Q: What surface does this minibinder cover on its target, a GGDEF domain-containing protein from a Campylobacterota bacterium?

The target sequence is MKNRLIQQIHENFITYLEKILEHTHEYEYRKRRYKVEYTIALYIAKESIDSEYIRKHVRDTDKLVVLDSNLVAMIFDFADEEAGFKAAENILSFIEPKLSNDEIYISVVNSKDAIDVDEHIRKALNLLMENIESGFRDIPEYPIF

The starting binder is NEYPGLKDELKQAMRQGRREFRAAGGDREAKLAAIRNFMEQLQQLQEKFPSYAENLQIIYNRLQAKLDALEAQ

Modelled complex:
Amino acid sequence: MKNRLIQQIHENFITYLEKILEHTHEYEYRKRRYKVEYTIALYIAKESIDSEYIRKHVRDTDKLVVLDSNLVAMIFDFADEEAGFKAAENILSFIEPKLSNDEIYISVVNSKDAIDVDEHIRKALNLLMENIESGFRDIPEYPIF
Amino acid sequence: NEYPGLKDELKQAMRQGRREFRAAGGDREAKLAAIRNFMEQLQQLQEKFPSYAENLQIIYNRLQAKLDALEAQ
Repeated sequence: MKNRLIQQIHENFITYLEKILEHTHEYEYRKRRYKVEYTIALYIAKESIDSEYIRKHVRDTDKLVVLDSNLVAMIFDFADEEAGFKAAENILSFIEPKLSNDEIYISVVNSKDAIDVDEHIRKALNLLMENIESGFRDIPEYPIF
Repeated sequence: NEYPGLKDELKQAMRQGRREFRAAGGDREAKLAAIRNFMEQLQQLQEKFPSYAENLQIIYNRLQAKLDALEAQ
């Protein structure tokens, strides 16, 4: 593994999964109870992300989870695929201008693309590593297939 | 600087591929066609944005492996 960001995610995969999982209970409950969707987005940069600035723009229904100094997760409630994509781009707009360069990688996964919450989080983490590997920064990316 | 143009076109291609794949539902041949159409768009992007051809090839290769696996079923 040649990329520092990919190595970081590999080494901390279970820790990051568990941290996100702790904040999913109410989203899973509302999904099942009200037949609604939620979206998980991950953002990783080569430098620290100003999570306190992001927090000022987080809706009450959404959740910011700080996984590491350079890695944050967002959980967007009541967000189908298009709404989740737009919400992820909105959060990106509060992160990207504060970075010294524009090197930030994003993954976006909707709850409909996973069998359960464990798979949902694993897909988001794996997709993030795939996006880093391909080198396409600043693009919120869904699983295409 | 090619990247902003590539970024916009790649996003559009990805969104189109997702729409086609979802519209296919349970139609296996339509799903395969959606993957092939996106791979073709990736090749066109490689020609248009040669500085990013290697990066686009990484995505293309993942899709080819997925296509091969689905066709083997």

A: Its three helices cover the end of a target helix, around E130 to S134, and the loop running from there to F145. That loop mixes hydrophobic and charged residues, and a neighboring helix adds the acidic E81 and E89. All structures and binding effects described here are computed predictions, not measurements.

Q: Each trial modifies the best design so far, which we'll call the parent sequence. Is the starting binder improved by A34Y with N55L?

A: It appears not; predicted binding worsens sharply. In the parent sequence, binder N55 hydrogen-bonds to the backbone of target S134 and rests on F136, while A34 has no steady contact. Leucine cannot make that bond, but the variant has no reliable modelled placement, and either substitution could be responsible.

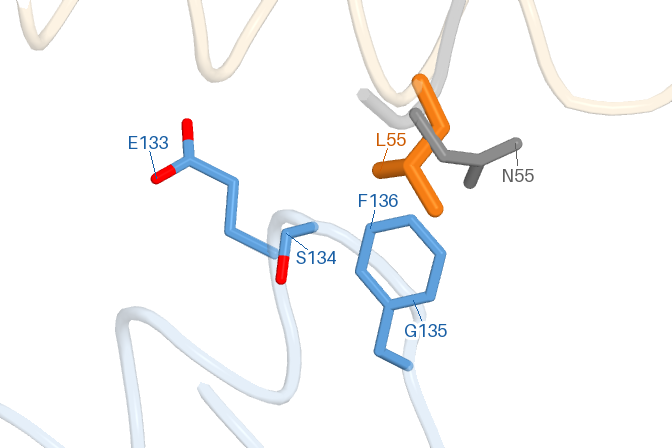
N55L, overlaid on the parent's pose near target S134 and F136, with the old side chain gray, the new one orange and target residues blue. Only one of the repeated predictions is pictured each time, with dashes for its possible hydrogen bonds; the text counts only contacts that most of the models share.

Q: Do R18L, F21Y and R62Q render the binder less effective at binding the target?

A: No, it is predicted to be more effective, and all three carry forward. Binder position 18 trades a salt bridge with target E81 and contact with Y142 for packing against E81 and F85. Position 21 stays on F145. Q62 keeps the hydrogen bond to E130's backbone and replaces a salt bridge to E133 with hydrogen bonds to E133 and Y142. Binder R15 also gains a salt bridge with E82. The credit cannot be divided among the substitutions.

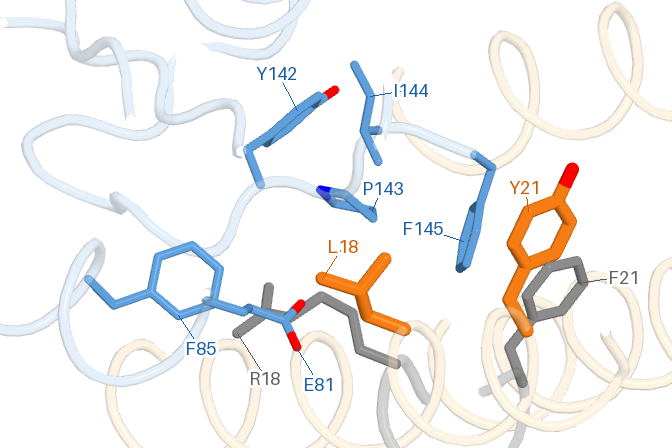
R18L and F21Y beside target E81, F85, Y142 and F145.

Q: Would Q62I disrupt binding?

A: Yes, predicted binding suffers. Isoleucine still touches target E130 but gives up the hydrogen bonds to its backbone, to E133 and to Y142. This polar site seems to need a side chain that can bond as well as fill space.

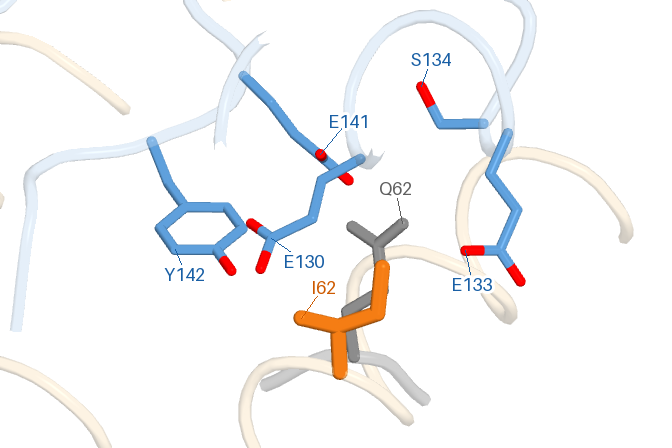
Q62I near target E130, E133 and Y142.

Q: Would you classify M14L with Q62L as affinity-enhancing, affinity-reducing or neutral?

A: Strongly affinity-reducing, by prediction. Leucine at 62 loses the same hydrogen bonds as isoleucine. Binder M14 lies along target I139, E141, Y142 and P143, and the shorter, branched leucine no longer reaches I139. Both losses may contribute.

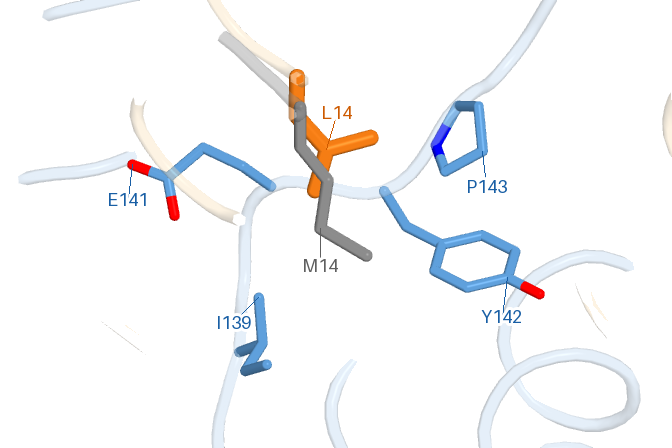
M14L beside target I139, E141, Y142 and P143.

Q: Hypothetically, would Y3R make binding worse or better?

A: Much worse, in the prediction. Binder Y3 leans on target F136 and hydrogen-bonds to the backbone of R137. Arginine keeps that bond and adds a salt bridge with D138, but leaves F136 and brings positive charge close to R137. Binder M14 also loses I139, and R15 its bridge to E82. The new salt bridge apparently cannot offset the lost packing and the repulsion.

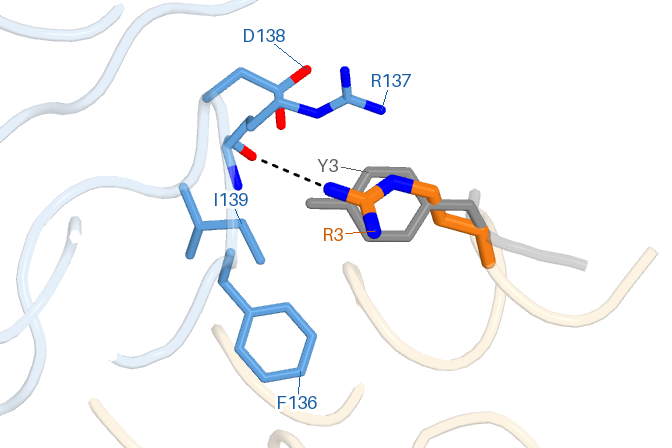
Y3R near target F136, R137 and D138.

Q: Is L6Q with R15P and I58M an upgrade over the parent sequence?

A: No, it's a large predicted downgrade, with no dependable bound arrangement. In the parent, binder L6 touches target F136, R15 pairs with E82 and E141, and I58 sits against E133 and S134. Proline removes a charge and tends to break helices, while glutamine makes a hydrophobic contact polar. These are plausible causes, though none is isolated.

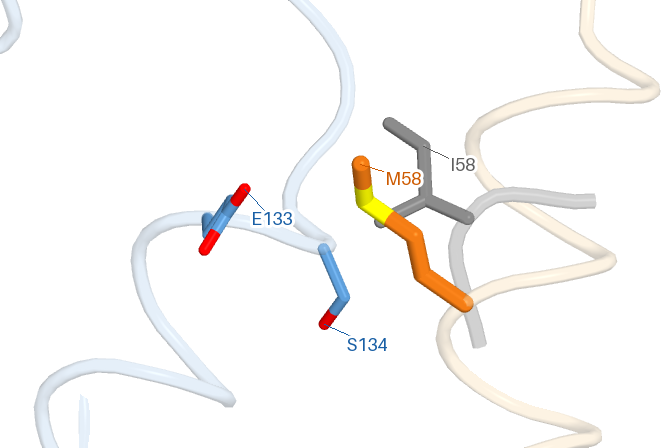
I58M beside target E133 and S134.

Q: Is the binder improved by Y3K?

A: It appears not; predicted binding worsens. Lysine loses both the contact with target F136 and the bond to R137's backbone, and puts like charge near R137. As with arginine, a cation seems a poor replacement for the ring. The contacts don't explain why lysine costs less.

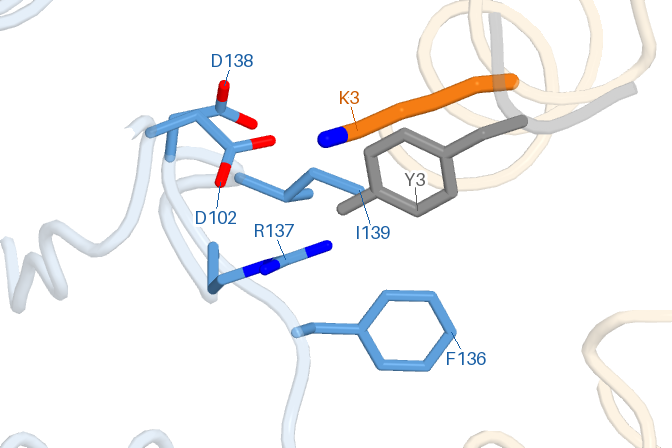
Y3K near target F136, R137 and D138.

Q: Do Y3R and Y21F together make the binder less effective?

A: Yes, less effective, as modelled. Binder R3 again pairs with target D138 near the like-charged R137, now without the backbone bond. F21 touches F145 just as tyrosine does, while binder L18 loses F85 and Q62 its bond to Y142. The decline is smaller than with Y3R alone, for no reason evident in the contacts.

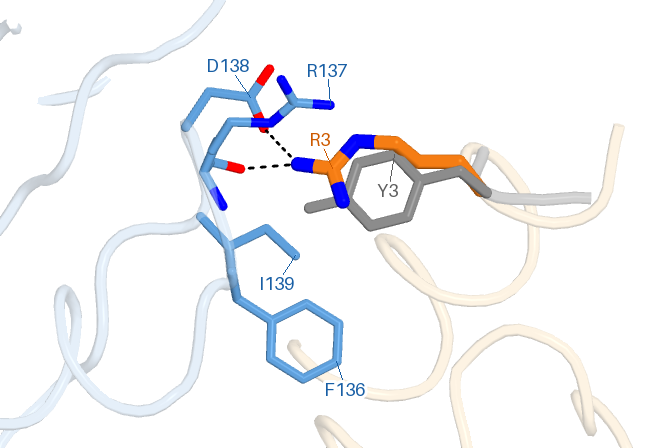
Y3R beside target F136, R137, D138 and I139.

Q: Would R15Q, Y52V and N55G disrupt binding?

A: Yes, predicted binding is severely disrupted, and the variant's position on the target is uncertain. Glutamine cannot reproduce binder R15's salt bridges to target E82 and E141. Glycine removes the side chain that meets S134 and F136, and may loosen the helix. Y52 only grazes F136 in the parent. Their separate effects are unknown.

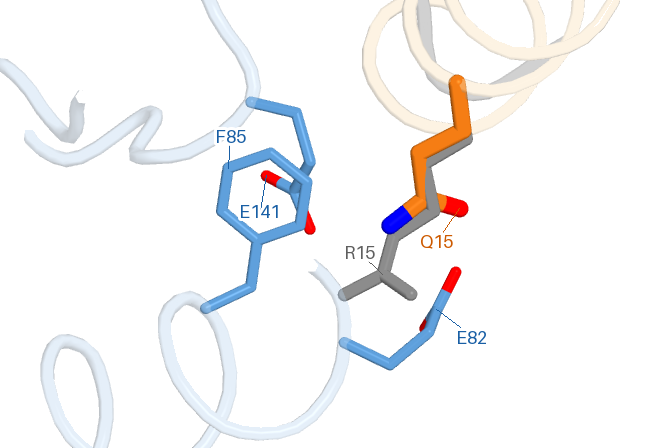
R15Q, overlaid on the parent's pose near target E82, F85 and E141.

Q: How would you classify L63K for affinity?

A: Strongly affinity-enhancing, by prediction, so it joins the parent sequence. Leucine only rests against target F145. Lysine keeps that contact and adds a salt bridge with E130 and hydrogen bonds to the backbone of P143 and F145. Binder L18 now reaches F145 too. Lysine probably fits because its hydrocarbon stem can lie against the ring while its charged tip meets acidic and backbone oxygens.

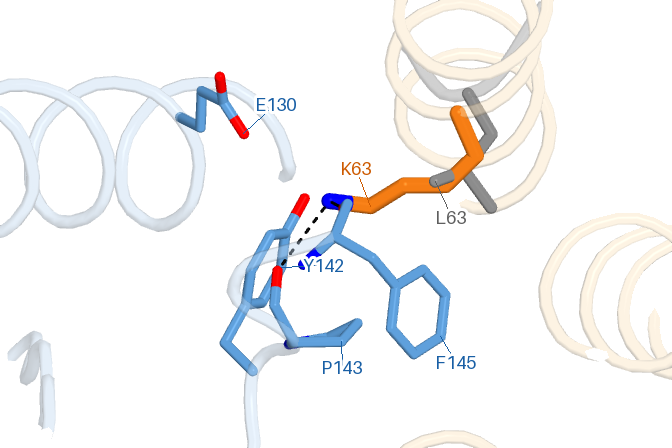
L63K among target E130, Y142, P143 and F145.

Q: Would L18V, Q62Y and K63F make binding worse or better?

A: Far worse, by prediction, and no trustworthy complex emerges. Valine shortens the binder side chain spanning target F85, P143 and F145. Tyrosine replaces Q62's compact amide with a bulky ring, and phenylalanine cannot make K63's polar bonds. Any of these could matter.

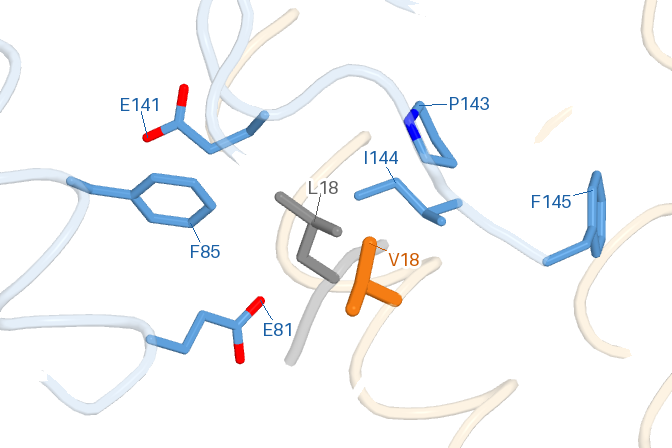
L18V near target F85, P143 and F145.

Q: Is I35H with N55Q and I58T an upgrade?

A: No, it's a steep predicted downgrade. Binder H35 still meets target F145, T58 still meets E133 and S134, and Q55 keeps asparagine's contacts while adding a bond to G135's backbone. The contacts therefore don't explain the result. Replacing isoleucines with more polar residues might weaken packing, including within the binder.

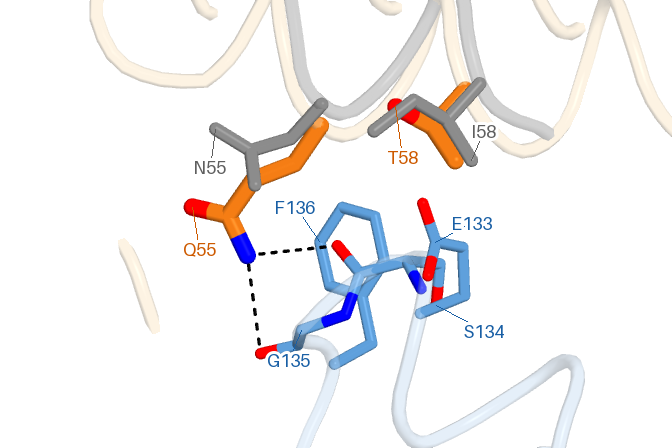
N55Q and I58T beside target E133, S134, G135 and F136.

Q: Is the binder improved by E9D and Q44A?

A: It appears not; predicted binding is about the same, and the parent sequence stays. Neither binder position holds a steady target contact before or after, which probably explains the tolerance. Binder L10 picks up target I139 without a clear benefit.

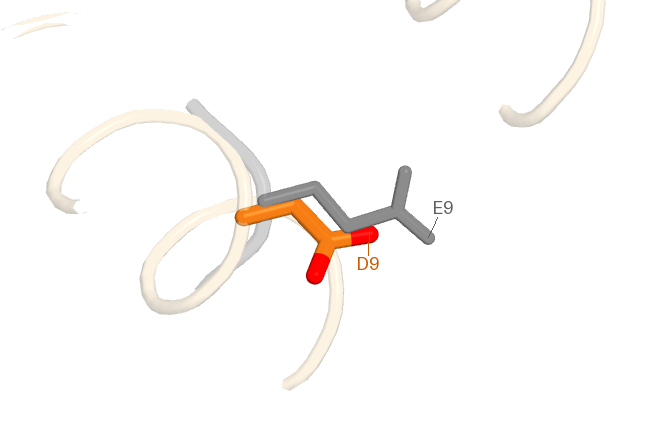
E9D, with no target residue close enough to be drawn.

Q: Do G17S, Q62L and K66S render the binder less effective?

A: Yes, much less effective in the prediction. Binder S17 touches target F145 more fully than glycine, and S66 swaps packing on F145 for a bond to its backbone. L62 again forfeits the hydrogen bonds to E130, E133 and Y142, while binder L18 loses F145 and K11 its bridge to E141. The outcome fits a need for polar bonds at 62, though the serines may contribute.

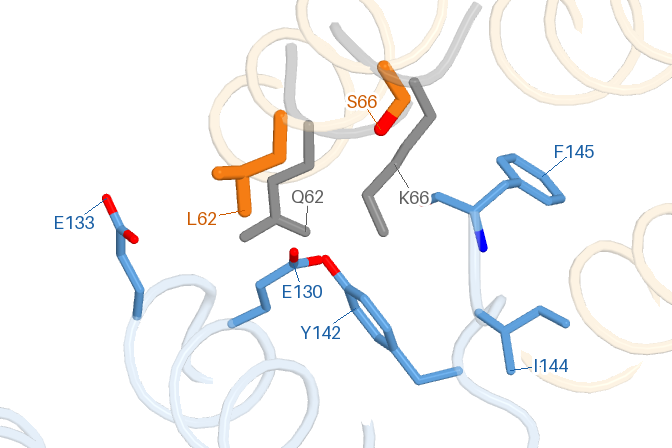
Q62L and K66S near target E130, E133, Y142 and F145.

Q: Would L6N with M14N disrupt binding?

A: Yes, the predicted disruption is severe, leaving no credible docked structure. In the parent, binder L6 covers target F136, and M14 stretches from I139 to P143. Asparagine is short, polar and less favorable in helices, so it plausibly suits neither site, though the pair is judged only together.

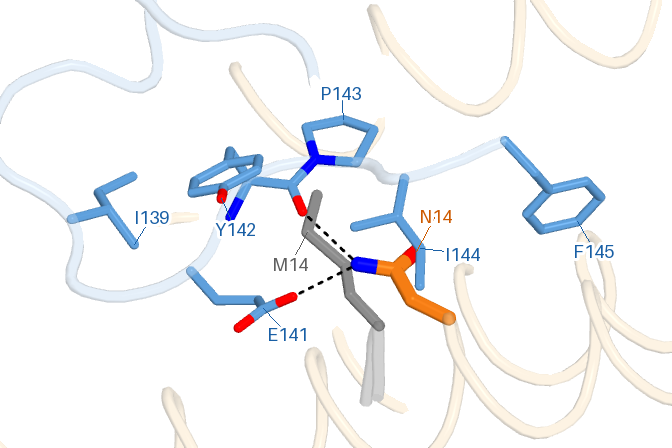
M14N beside target I139, E141, Y142 and P143.

Q: Is the variant with L6I and D8K affinity-enhancing, affinity-reducing or neutral?

A: Affinity-enhancing, as computed, and both substitutions are kept. Binder I6 preserves the hydrophobic contact with target F136, and position 8 has no steady contact as either residue. Nearby, binder Y3 gains packing against R137, and K7 and L10 against I139. The helix may seat more snugly, or the added positive charge may suit this acidic surface; the trial cannot separate the two.

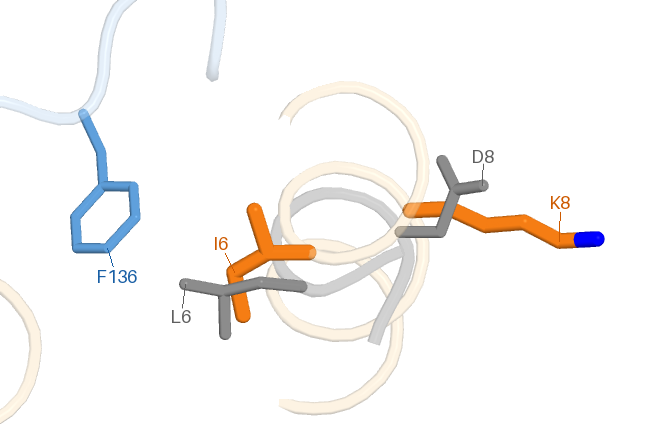
L6I and D8K, with target F136.

Q: Hypothetically, would K63F alone make binding worse or better?

A: Much worse, according to the prediction. The ring contacts target Y142, P143 and F145, but the salt bridge to E130 and the backbone hydrogen bonds vanish. Binder K66 leaves F145 to pair with E130 instead. Since both leucine and phenylalanine trail lysine, hydrophobic contact alone seems insufficient here.

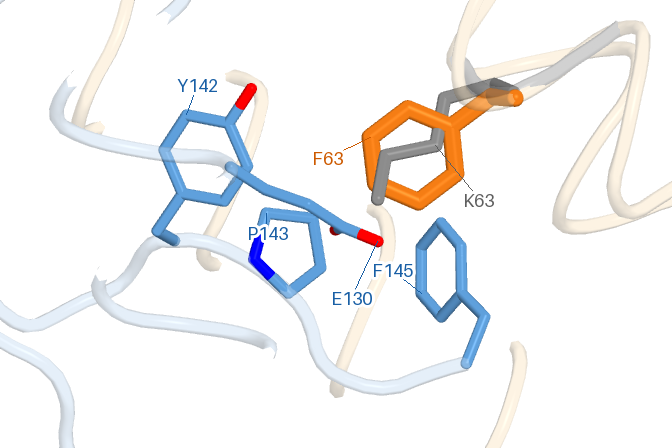
K63F among target E130, Y142, P143 and F145.

Q: Is L18Q with F38D and K66R an upgrade over the parent sequence?

A: No, it's a major predicted downgrade. Binder Q18 gains a hydrogen bond to target D113 but leaves F85 and F145. D38 touches I144 in place of P143 and F145, while R66 stays on F145 and adds a salt bridge with E130. Binder L10 and M14 also lose I139. The new polar bonds seem not to repay the lost hydrophobic cover, and aspartate adds negative charge near an acidic target.

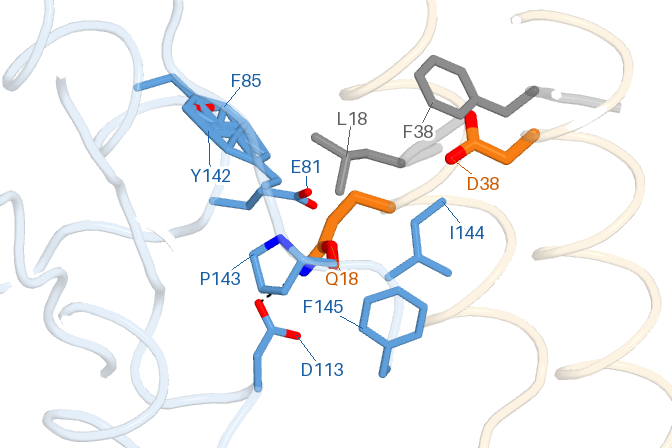
L18Q and F38D near target F85, D113, P143, I144 and F145.

Q: Is the binder improved by L18G and K66R?

A: It appears not; predicted binding worsens. Binder G18 only brushes target F145, where leucine covers F85, P143 and F145, and M14 loses I139. R66 touches F145 just as lysine does. The missing leucine side chain is the likelier cause, although it is not isolated.

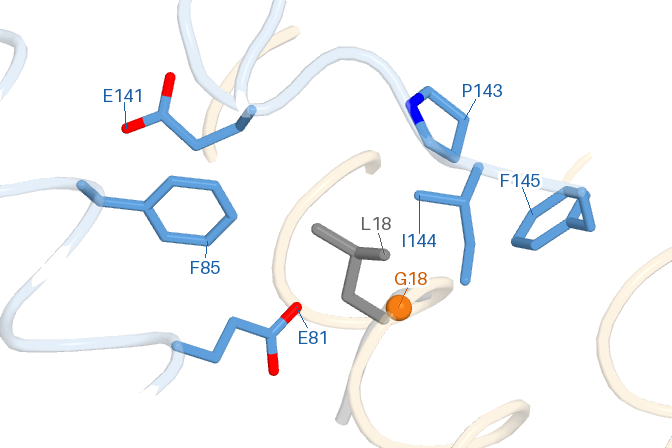
L18G near target F85, P143 and F145.

Q: Which design is best overall?

A: The one carrying L6I, D8K, R18L, F21Y, R62Q and L63K. Its predicted binding is far better than the starting binder's, and its interface is modelled with confidence.

Its sequence is NEYPGIKKELKQAMRQGLREYRAAGGDREAKLAAIRNFMEQLQQLQEKFPSYAENLQIIYNQKQAKLDALEAQ

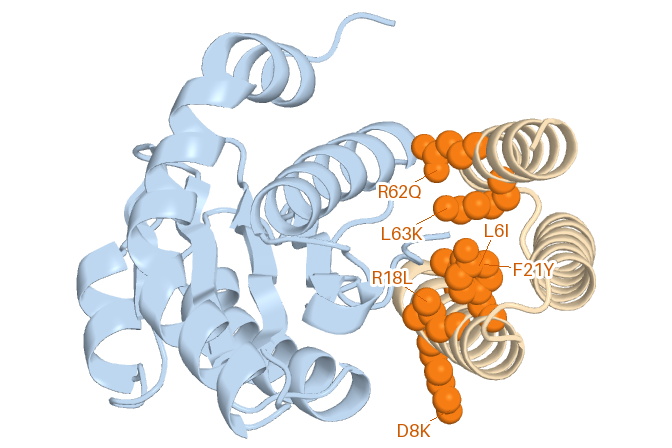
The final complex, with the target pale blue, the binder pale orange and the side chains that differ from the start as orange spheres.

Q: What does this target want from a binder?

A: The predictions favor hydrophobic cover along the target's loop, with well-placed polar groups at its edges. Binder Y3, I6, L10, L56 and I59 gather around target F136. M14 follows the loop from I139 to P143, L18 spans F85, P143 and F145, and Y21, I35 and F38 surround F145. Around these, binder K7, K11, R15 and R22 meet target acids, and N55 bonds to S134's backbone. Many of these roles rest on modelled contacts or combined substitutions.

The clearest preferences come from single substitutions: tyrosine at binder position 3, glutamine at 62 to hydrogen-bond with target E130, E133 and Y142, and lysine at 63 to link E130 with the backbone of P143 and F145. The predictions argue against positive charge at 3, beside target R137, and against purely hydrophobic residues at 62 or 63. More tentatively, they disfavor shrinking the binder's hydrophobic contact residues or making them polar, even when that brings a new hydrogen bond.